# Fitting a nanobody to a polyhydroxyalkanoic acid system protein

Our target was a polyhydroxyalkanoic acid system protein from Myxococcota: MKTHKIPHDLDLDLAKLAARKAAEAYGERFAEYNYKANWVRDDRVELSFEVMGKRLDGAMTVKPRQLDLELDVPFMFRPFQSKAISLIEREALSWIEKARKGELS

Our starting binder was this nanobody: EVQLVESGGGLVQPGRSLTLSCAASGFTVSTSIMGWYRQAPGKQRELVAAILLGLAVYADSVKGRFTISRDNAKNSIYLQMNSLRPEDTALYYCARIIYLDPNRPKVYWGQGTQVTVSS

Backbone model:
């Protein structure tokens, strides 16, 4: 499992709120993939999807100056891993911008 | 009963564009790895593009020219082929890509649609 780091300049509490809002927003979008988000700490959420009977697991940890993204993908999905990381980073940067503008609600 | 039906092949001039379509039945494309393979005369079948959950990967020879896409309402995938070259001439196969064992990958094929790029 490889950790990808996404920098942010938000207050830590605001960054945690942004992560909460993001996880909630994706719950409806990805319901057909049995998406689950489990907050194991106030700064860490564990994420999973089910595709073709295989689980794709990940986690996001909110740190003071960065988000740490972890993905654990089955070998058969490895060709898509780089594209998935890029998409998640773009989504995370979008949520950071929403938080910066006060648009999380 | 899985079925994959390709269409849209044909004869086109170099530099032109063509769109391939693949209608799938017997499974849901939105939760599958779908792709396009091609086989030129005398060559092995090669992956051209694949899509999973809206994420796309491409062979180096087609990056920037070809785009794979998916229409979940029609249970279909497409391959938009721009700036076609004679070396793109091949039989193009829609594929459902299944990996049950890393040492024994499985791919289910359609019948193929011919693309010929010639002056």

Let's begin with the site, which was largely hydrophobic. The binder's I33 in CDR1 and A50, L52, L55 and V57 in CDR2 gathered around F80, on a target helix. Binder L53 lay against target loop residue Y33 and strand residue V51, while Y99 in CDR3 met target M76. Numbering is sequential along each chain, not by an antibody scheme.

Every structure here, and every gain, loss or tie, was computed rather than measured. Each trial made replacements in the best design so far, which I'll call the parent sequence.

## Trial 1: L53→I

Relative to the parent sequence, L53→I made the nanobody a better predicted binder. Isoleucine touched target Y33 and V51 just as leucine had, but binder S30 gained a hydrogen bond to target E32. Perhaps moving the side chain's branch point let the neighbouring loops settle differently. I53 was carried forward.

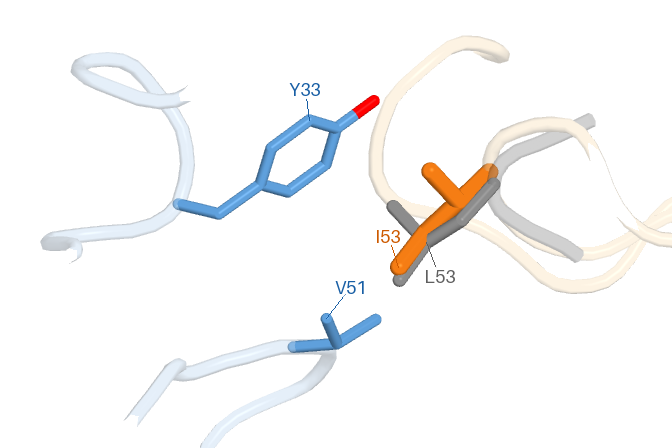
L53→I beside target Y33 and V51, with the old side chain gray, the new one orange and target residues blue. The close-ups each come from a single predicted structure, whose polar contacts are dashed; a bond that most other predictions lack is treated as absent in the text.

## Trial 2: T31→S and I51→L

With T31→S and I51→L, the binder was predicted to hold the target far less firmly. In the parent, T31 rested on target Y33 and I51 only grazed target F80. The variant could not be placed reliably, so its contacts cannot explain why such conservative replacements cost so much. Neither was kept.

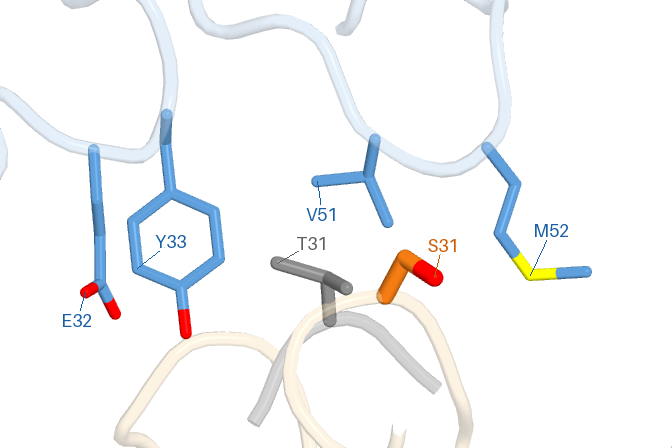
T31→S with target E32, Y33, V51 and M52.

## Trial 3: L52→I and Y99→V

Engineered into the parent sequence, L52→I and Y99→V greatly loosened predicted binding and were dropped. Binder L52 had pressed against target F77 and F80, and binder Y99 against target M76. No dependable complex emerged. Valine may have been too short, or isoleucine poorly shaped for the two rings.

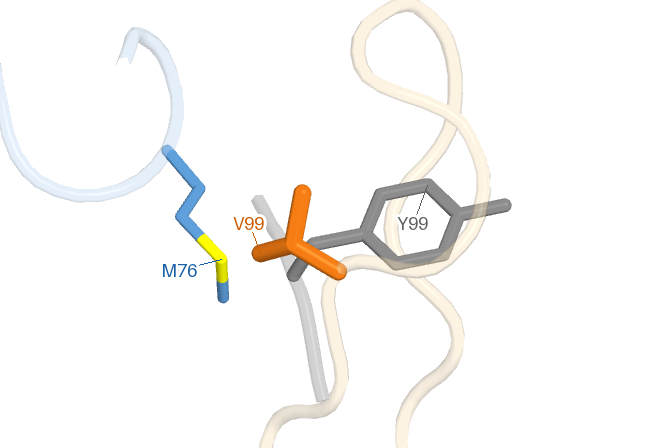
Y99→V laid onto the earlier design's pose, beside target M76.

## Trial 4: S30→Y and L52→W

Modelling said that S30→Y with L52→W severely weakened the interface, so the parent stood. Binder S30 had hydrogen-bonded to target E32 and made a backbone hydrogen bond with target Y33, while binder L52 lay against target F77 and F80. The variant found no convincing position, possibly because these spots had little room for large rings.

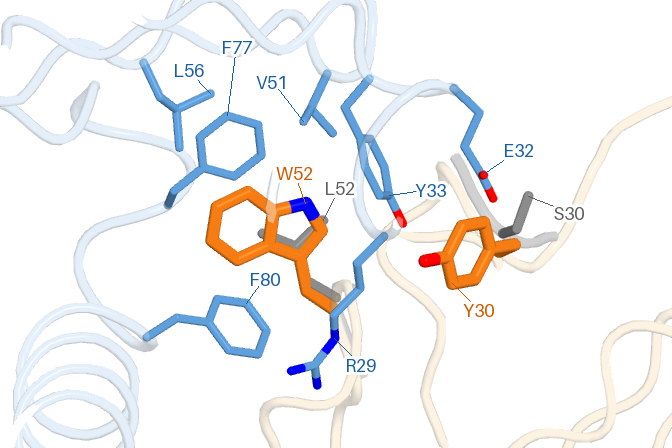
L52→W and S30→Y with target residues including E32, Y33, F77 and F80.

## Trial 5: G54→E and N103→D

Compared with the parent sequence, G54→E and N103→D gave a better predicted binder, and both were kept. Glycine had made no lasting contact; glutamate formed a salt bridge with target R29 and leaned on target F30. Binder Y99 also gained target F75, while binder T31 lost its packing on target Y33. Position 103 in CDR3 had no steady contact before or after, making E54 the likelier contributor, though it was not tested alone.

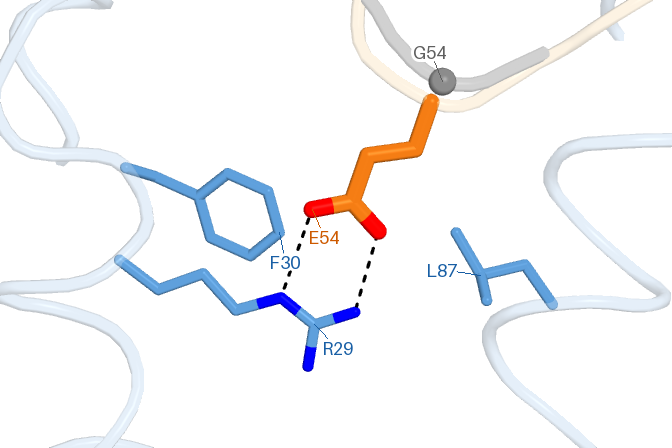
G54→E with target R29, F30 and L87.

## Trial 6: A56→Y

With A56→Y, the binder was expected to grip the target less firmly. This CDR2 alanine had only brushed target K83, and tyrosine, for all its size, merely brushed target F80 and K83. Such faint contacts do not explain the loss. Alanine stayed.

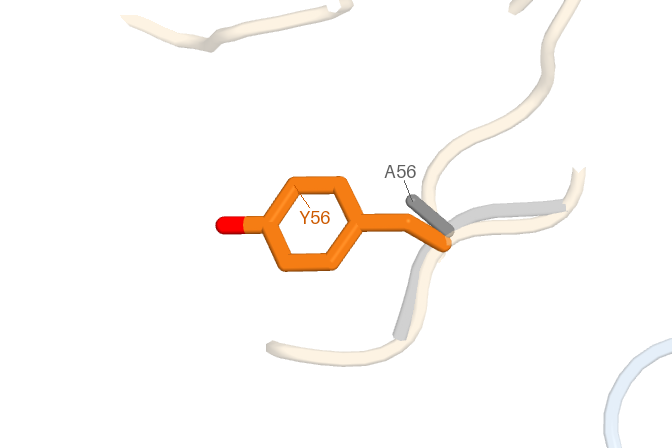
A56→Y, with no target residue close enough to be drawn.

## Trial 7: T31→V and A56→Y

Built into the parent sequence, T31→V and A56→Y loosened modelled binding. Valine kept threonine's contact with target E32 and added target Y33, binder I53 regained target V51, and binder Y56 only skimmed target K83. Notice that extra contacts did not make a better design. The tyrosine, already unfavorable alone, may have been the burden. Both were discarded.

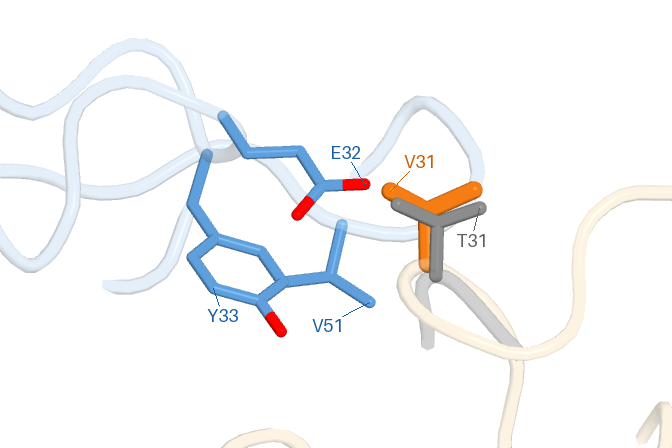
T31→V with target E32, Y33 and V51.

## Trial 8: L52→W and V57→F

According to the model, L52→W with V57→F weakened the interface drastically. Binder L52 had touched target V51, F77 and F80, and binder V57 shared that F80. The variant had no trustworthy placement and was set aside. Enlarging two neighbours of one target ring plausibly overcrowded it.

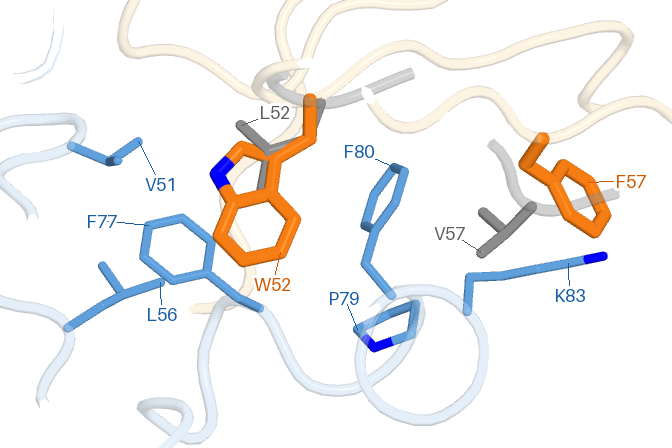
L52→W and V57→F with target residues including V51, F77, P79 and F80.

## Trial 9: I33→L and L100→E

Relative to the parent sequence, I33→L and L100→E made a poorer predicted binder and were not kept. Leucine 33 retained target M52 and F80 but lost target F77. In CDR3, L100 had rested on target P79, whereas glutamate found no steady partner, as one might expect of a charge beside a nonpolar ring. Binder A50 and Y99 also lost target F80 and F75, respectively.

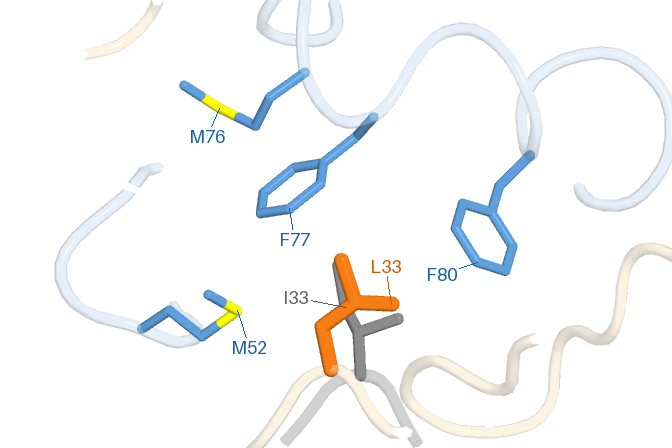
I33→L with target M52, M76, F77 and F80.

## Trial 10: E54→W and V57→W

With E54→W and V57→W, the binder's computed hold was far weaker, and the parent remained. No reliable complex was found. Tryptophan could not reproduce binder E54's salt bridge to target R29, and it may have been too bulky where binder V57 had met target F80.

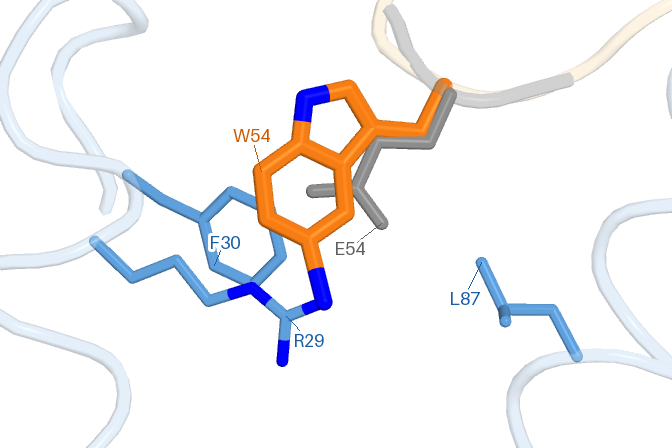
E54→W with target R29, F30 and L87.

## Trial 11: L55→D

Introduced into the parent sequence, L55→D sharply loosened predicted binding. Leucine had nestled against F80, K83, A84 and L87 on the target's helical surface; with aspartate, the binder had no credible placement. This lone replacement suggests that a short, charged side chain was ill suited to that greasy patch. Leucine stayed.

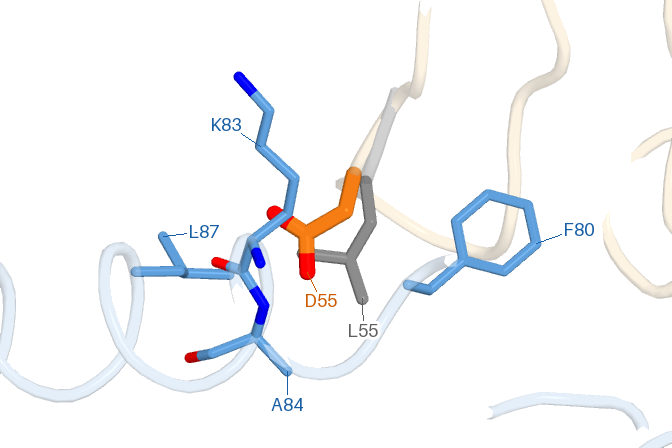
L55→D laid onto the earlier design's pose, with target F80, K83, A84 and L87.

## Trial 12: A56→G and V57→I

The model said that A56→G with V57→I strengthened the interface, and both joined the parent sequence. Isoleucine, one carbon larger than valine, kept target F80 and also reached target P79. Glycine, like alanine, only grazed target K83. Binder framework residue R70 gained a hydrogen bond to target Y33, while binder T31 and Y99 lost their packing on target E32 and F75, respectively. The extra reach may have helped, but so may glycine's flexibility.

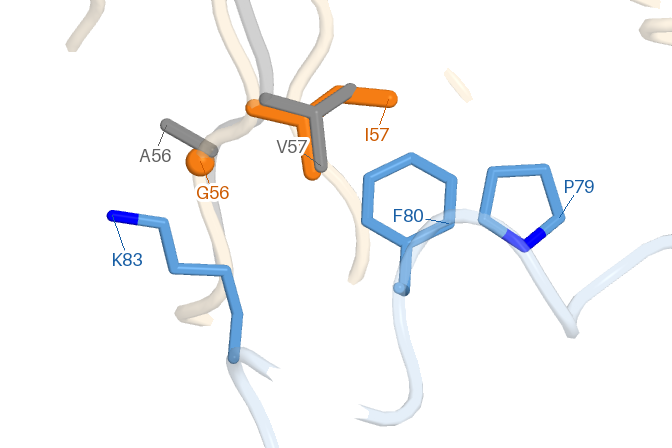
V57→I and A56→G with target P79, F80 and K83.

## Trial 13: L52→M and E54→W

Set against the parent sequence, L52→M and E54→W produced a far poorer predicted binder and were dropped. Methionine kept leucine's partners, target V51, F77 and F80. Tryptophan touched target F30 and L87 but gave up the salt bridge to target R29, a plausible cost, though not an isolated one. Binder A50 also lost target F80, and binder I53 traded target F30 for V51.

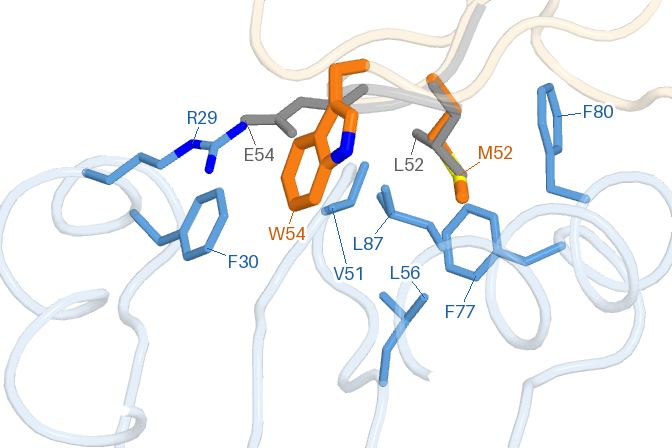
L52→M and E54→W with target residues including R29, F30, F77, F80 and L87.

## Trial 14: A50→I and I53→L

With A50→I and I53→L, the binder was predicted to hold on much less firmly. Binder A50 had touched target F80, and binder I53 target F30 and Y33; the variant's position was uncertain. Since leucine at 53 had been accommodated in the starting design, crowding at 50 is my stronger suspect. Neither was kept.

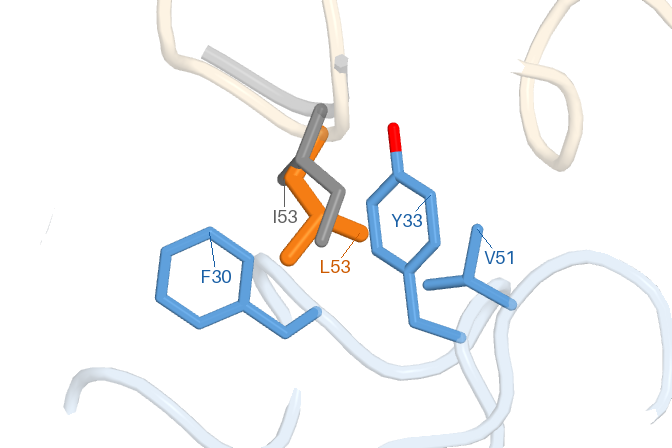
I53→L with target F30, Y33 and V51.

## Trial 15: I33→L and V107→P

Engineered into the parent sequence, I33→L and V107→P roughly preserved predicted binding, and the parent was retained. Leucine again lost target F77, and binder A50 lost target F80, but binder Y99 gained a hydrogen bond to the backbone of target M76. Position 107 in CDR3 made no steady contact either way. This hints that L100→E was the costlier replacement in trial 9, although the backgrounds differed.

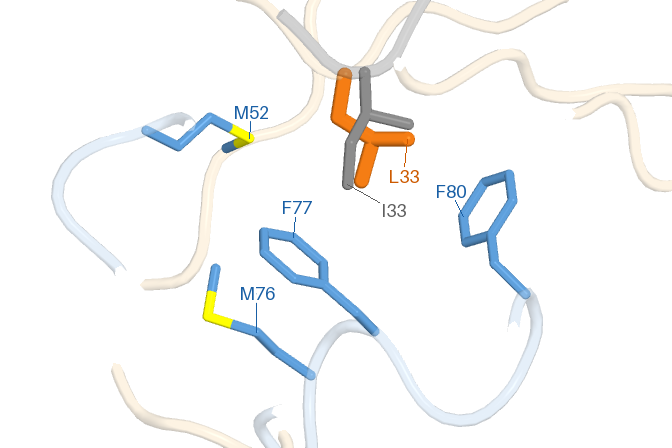
I33→L beside target M52, M76, F77 and F80.

## Trial 16: T31→D

In the model, T31→D weakened the interface greatly. Threonine had lightly touched target E32, Y33, V51 and M52, whereas aspartate hydrogen-bonded to the backbone of target M52. Why would a new bond not help? Perhaps the charge was repelled by target E32, or was costly to strip of water. Threonine stayed.

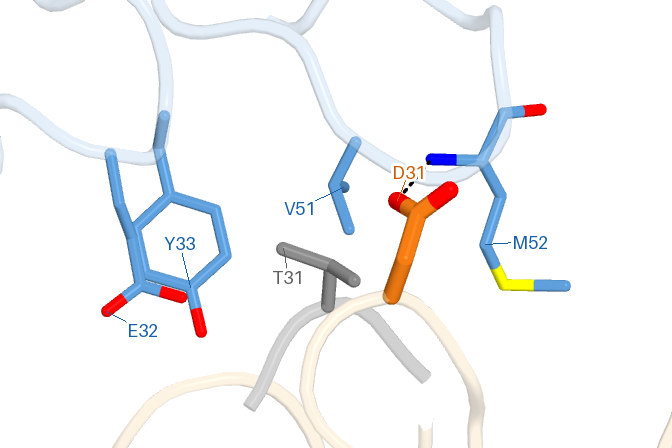
T31→D with target E32, Y33, V51 and M52.

## Trial 17: I53→H

Relative to the parent sequence, I53→H made a poorer predicted binder and was discarded. Histidine kept target Y33 but lost target F30. Binder S30 lost its hydrogen bonds to target E32 and Y33, and binder A50 lost target F80. Binder E54 gained a hydrogen bond to target Y33 and contact with target L87, but came near the like charge of target E32. The polar ring seems to have unsettled its neighbours.

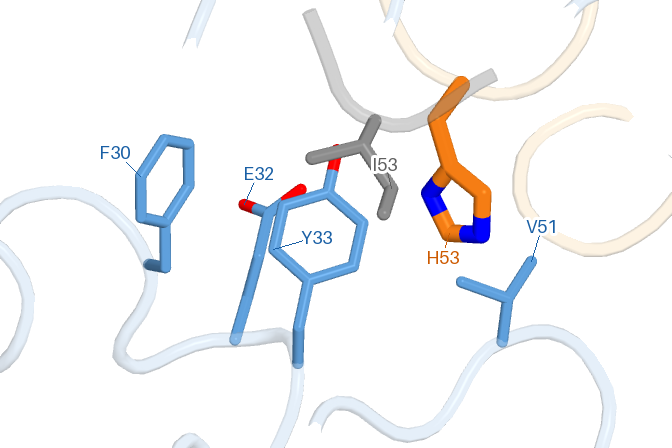
I53→H with target F30, E32, Y33 and V51.

## Trial 18: L55→Y

With L55→Y, the binder was expected to hold the target far less firmly. Leucine had fitted against target F80, K83, A84 and L87, but the tyrosine variant could not be positioned with confidence and was dropped. Together with the aspartate result, this suggests that both size and nonpolar character mattered here.

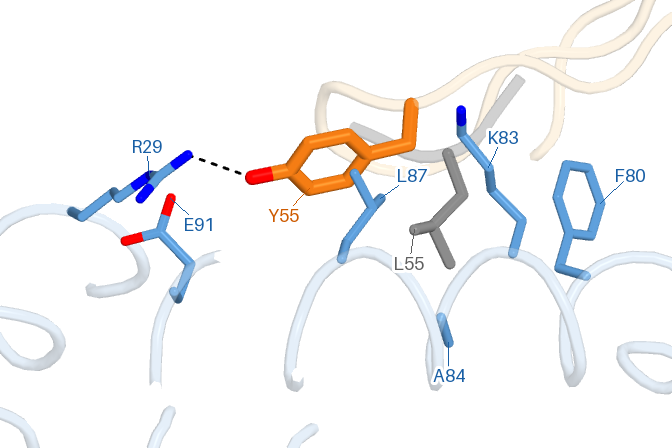
L55→Y with target R29, F80, K83, A84, L87 and E91.

## What this target wants from a binder

The best design came from trial 12 and carried L53→I, G54→E, A56→G, V57→I and N103→D. It was predicted to bind far better than the start, with moderate confidence in its modelled interface.

Here is its sequence: EVQLVESGGGLVQPGRSLTLSCAASGFTVSTSIMGWYRQAPGKQRELVAAILIELGIYADSVKGRFTISRDNAKNSIYLQMNSLRPEDTALYYCARIIYLDPDRPKVYWGQGTQVTVSS

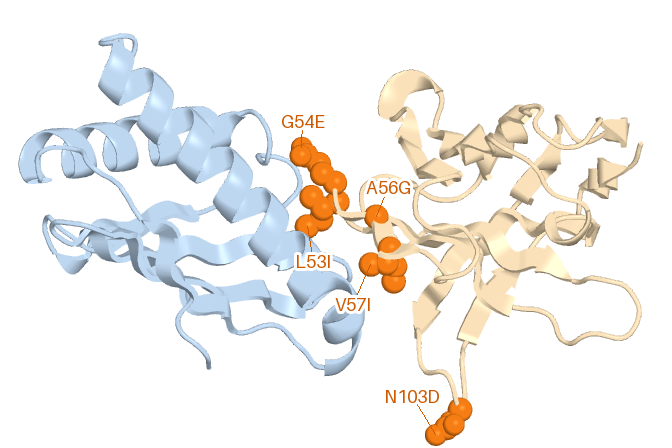
The final complex, with the target pale blue, the binder pale orange and side chains that differ from the start as orange spheres.

So what should you take away? The predictions favored a snug, aliphatic cradle around target F80, built from binder I33, A50, L52, L55 and I57, with binder Y99 resting on target M76. Beside it, they favored isoleucine at binder position 53, against target F30 and Y33. The preferred design also had well-matched polar partners: binder E54 with target R29, binder S30 with target E32 and Y33, and binder R70 with target Y33.

On the binder, the predictions disfavored aspartate at 31 or 55, tyrosine at 55 or 56, and histidine at 53. Every variant that replaced L52, enlarged A50, or put an aromatic ring at 54 or 57 also fared far worse, though always with a second replacement present. Overall, they favored meeting this target's aromatic rings with small to medium nonpolar side chains, and placing interface charge where an opposite charge was waiting.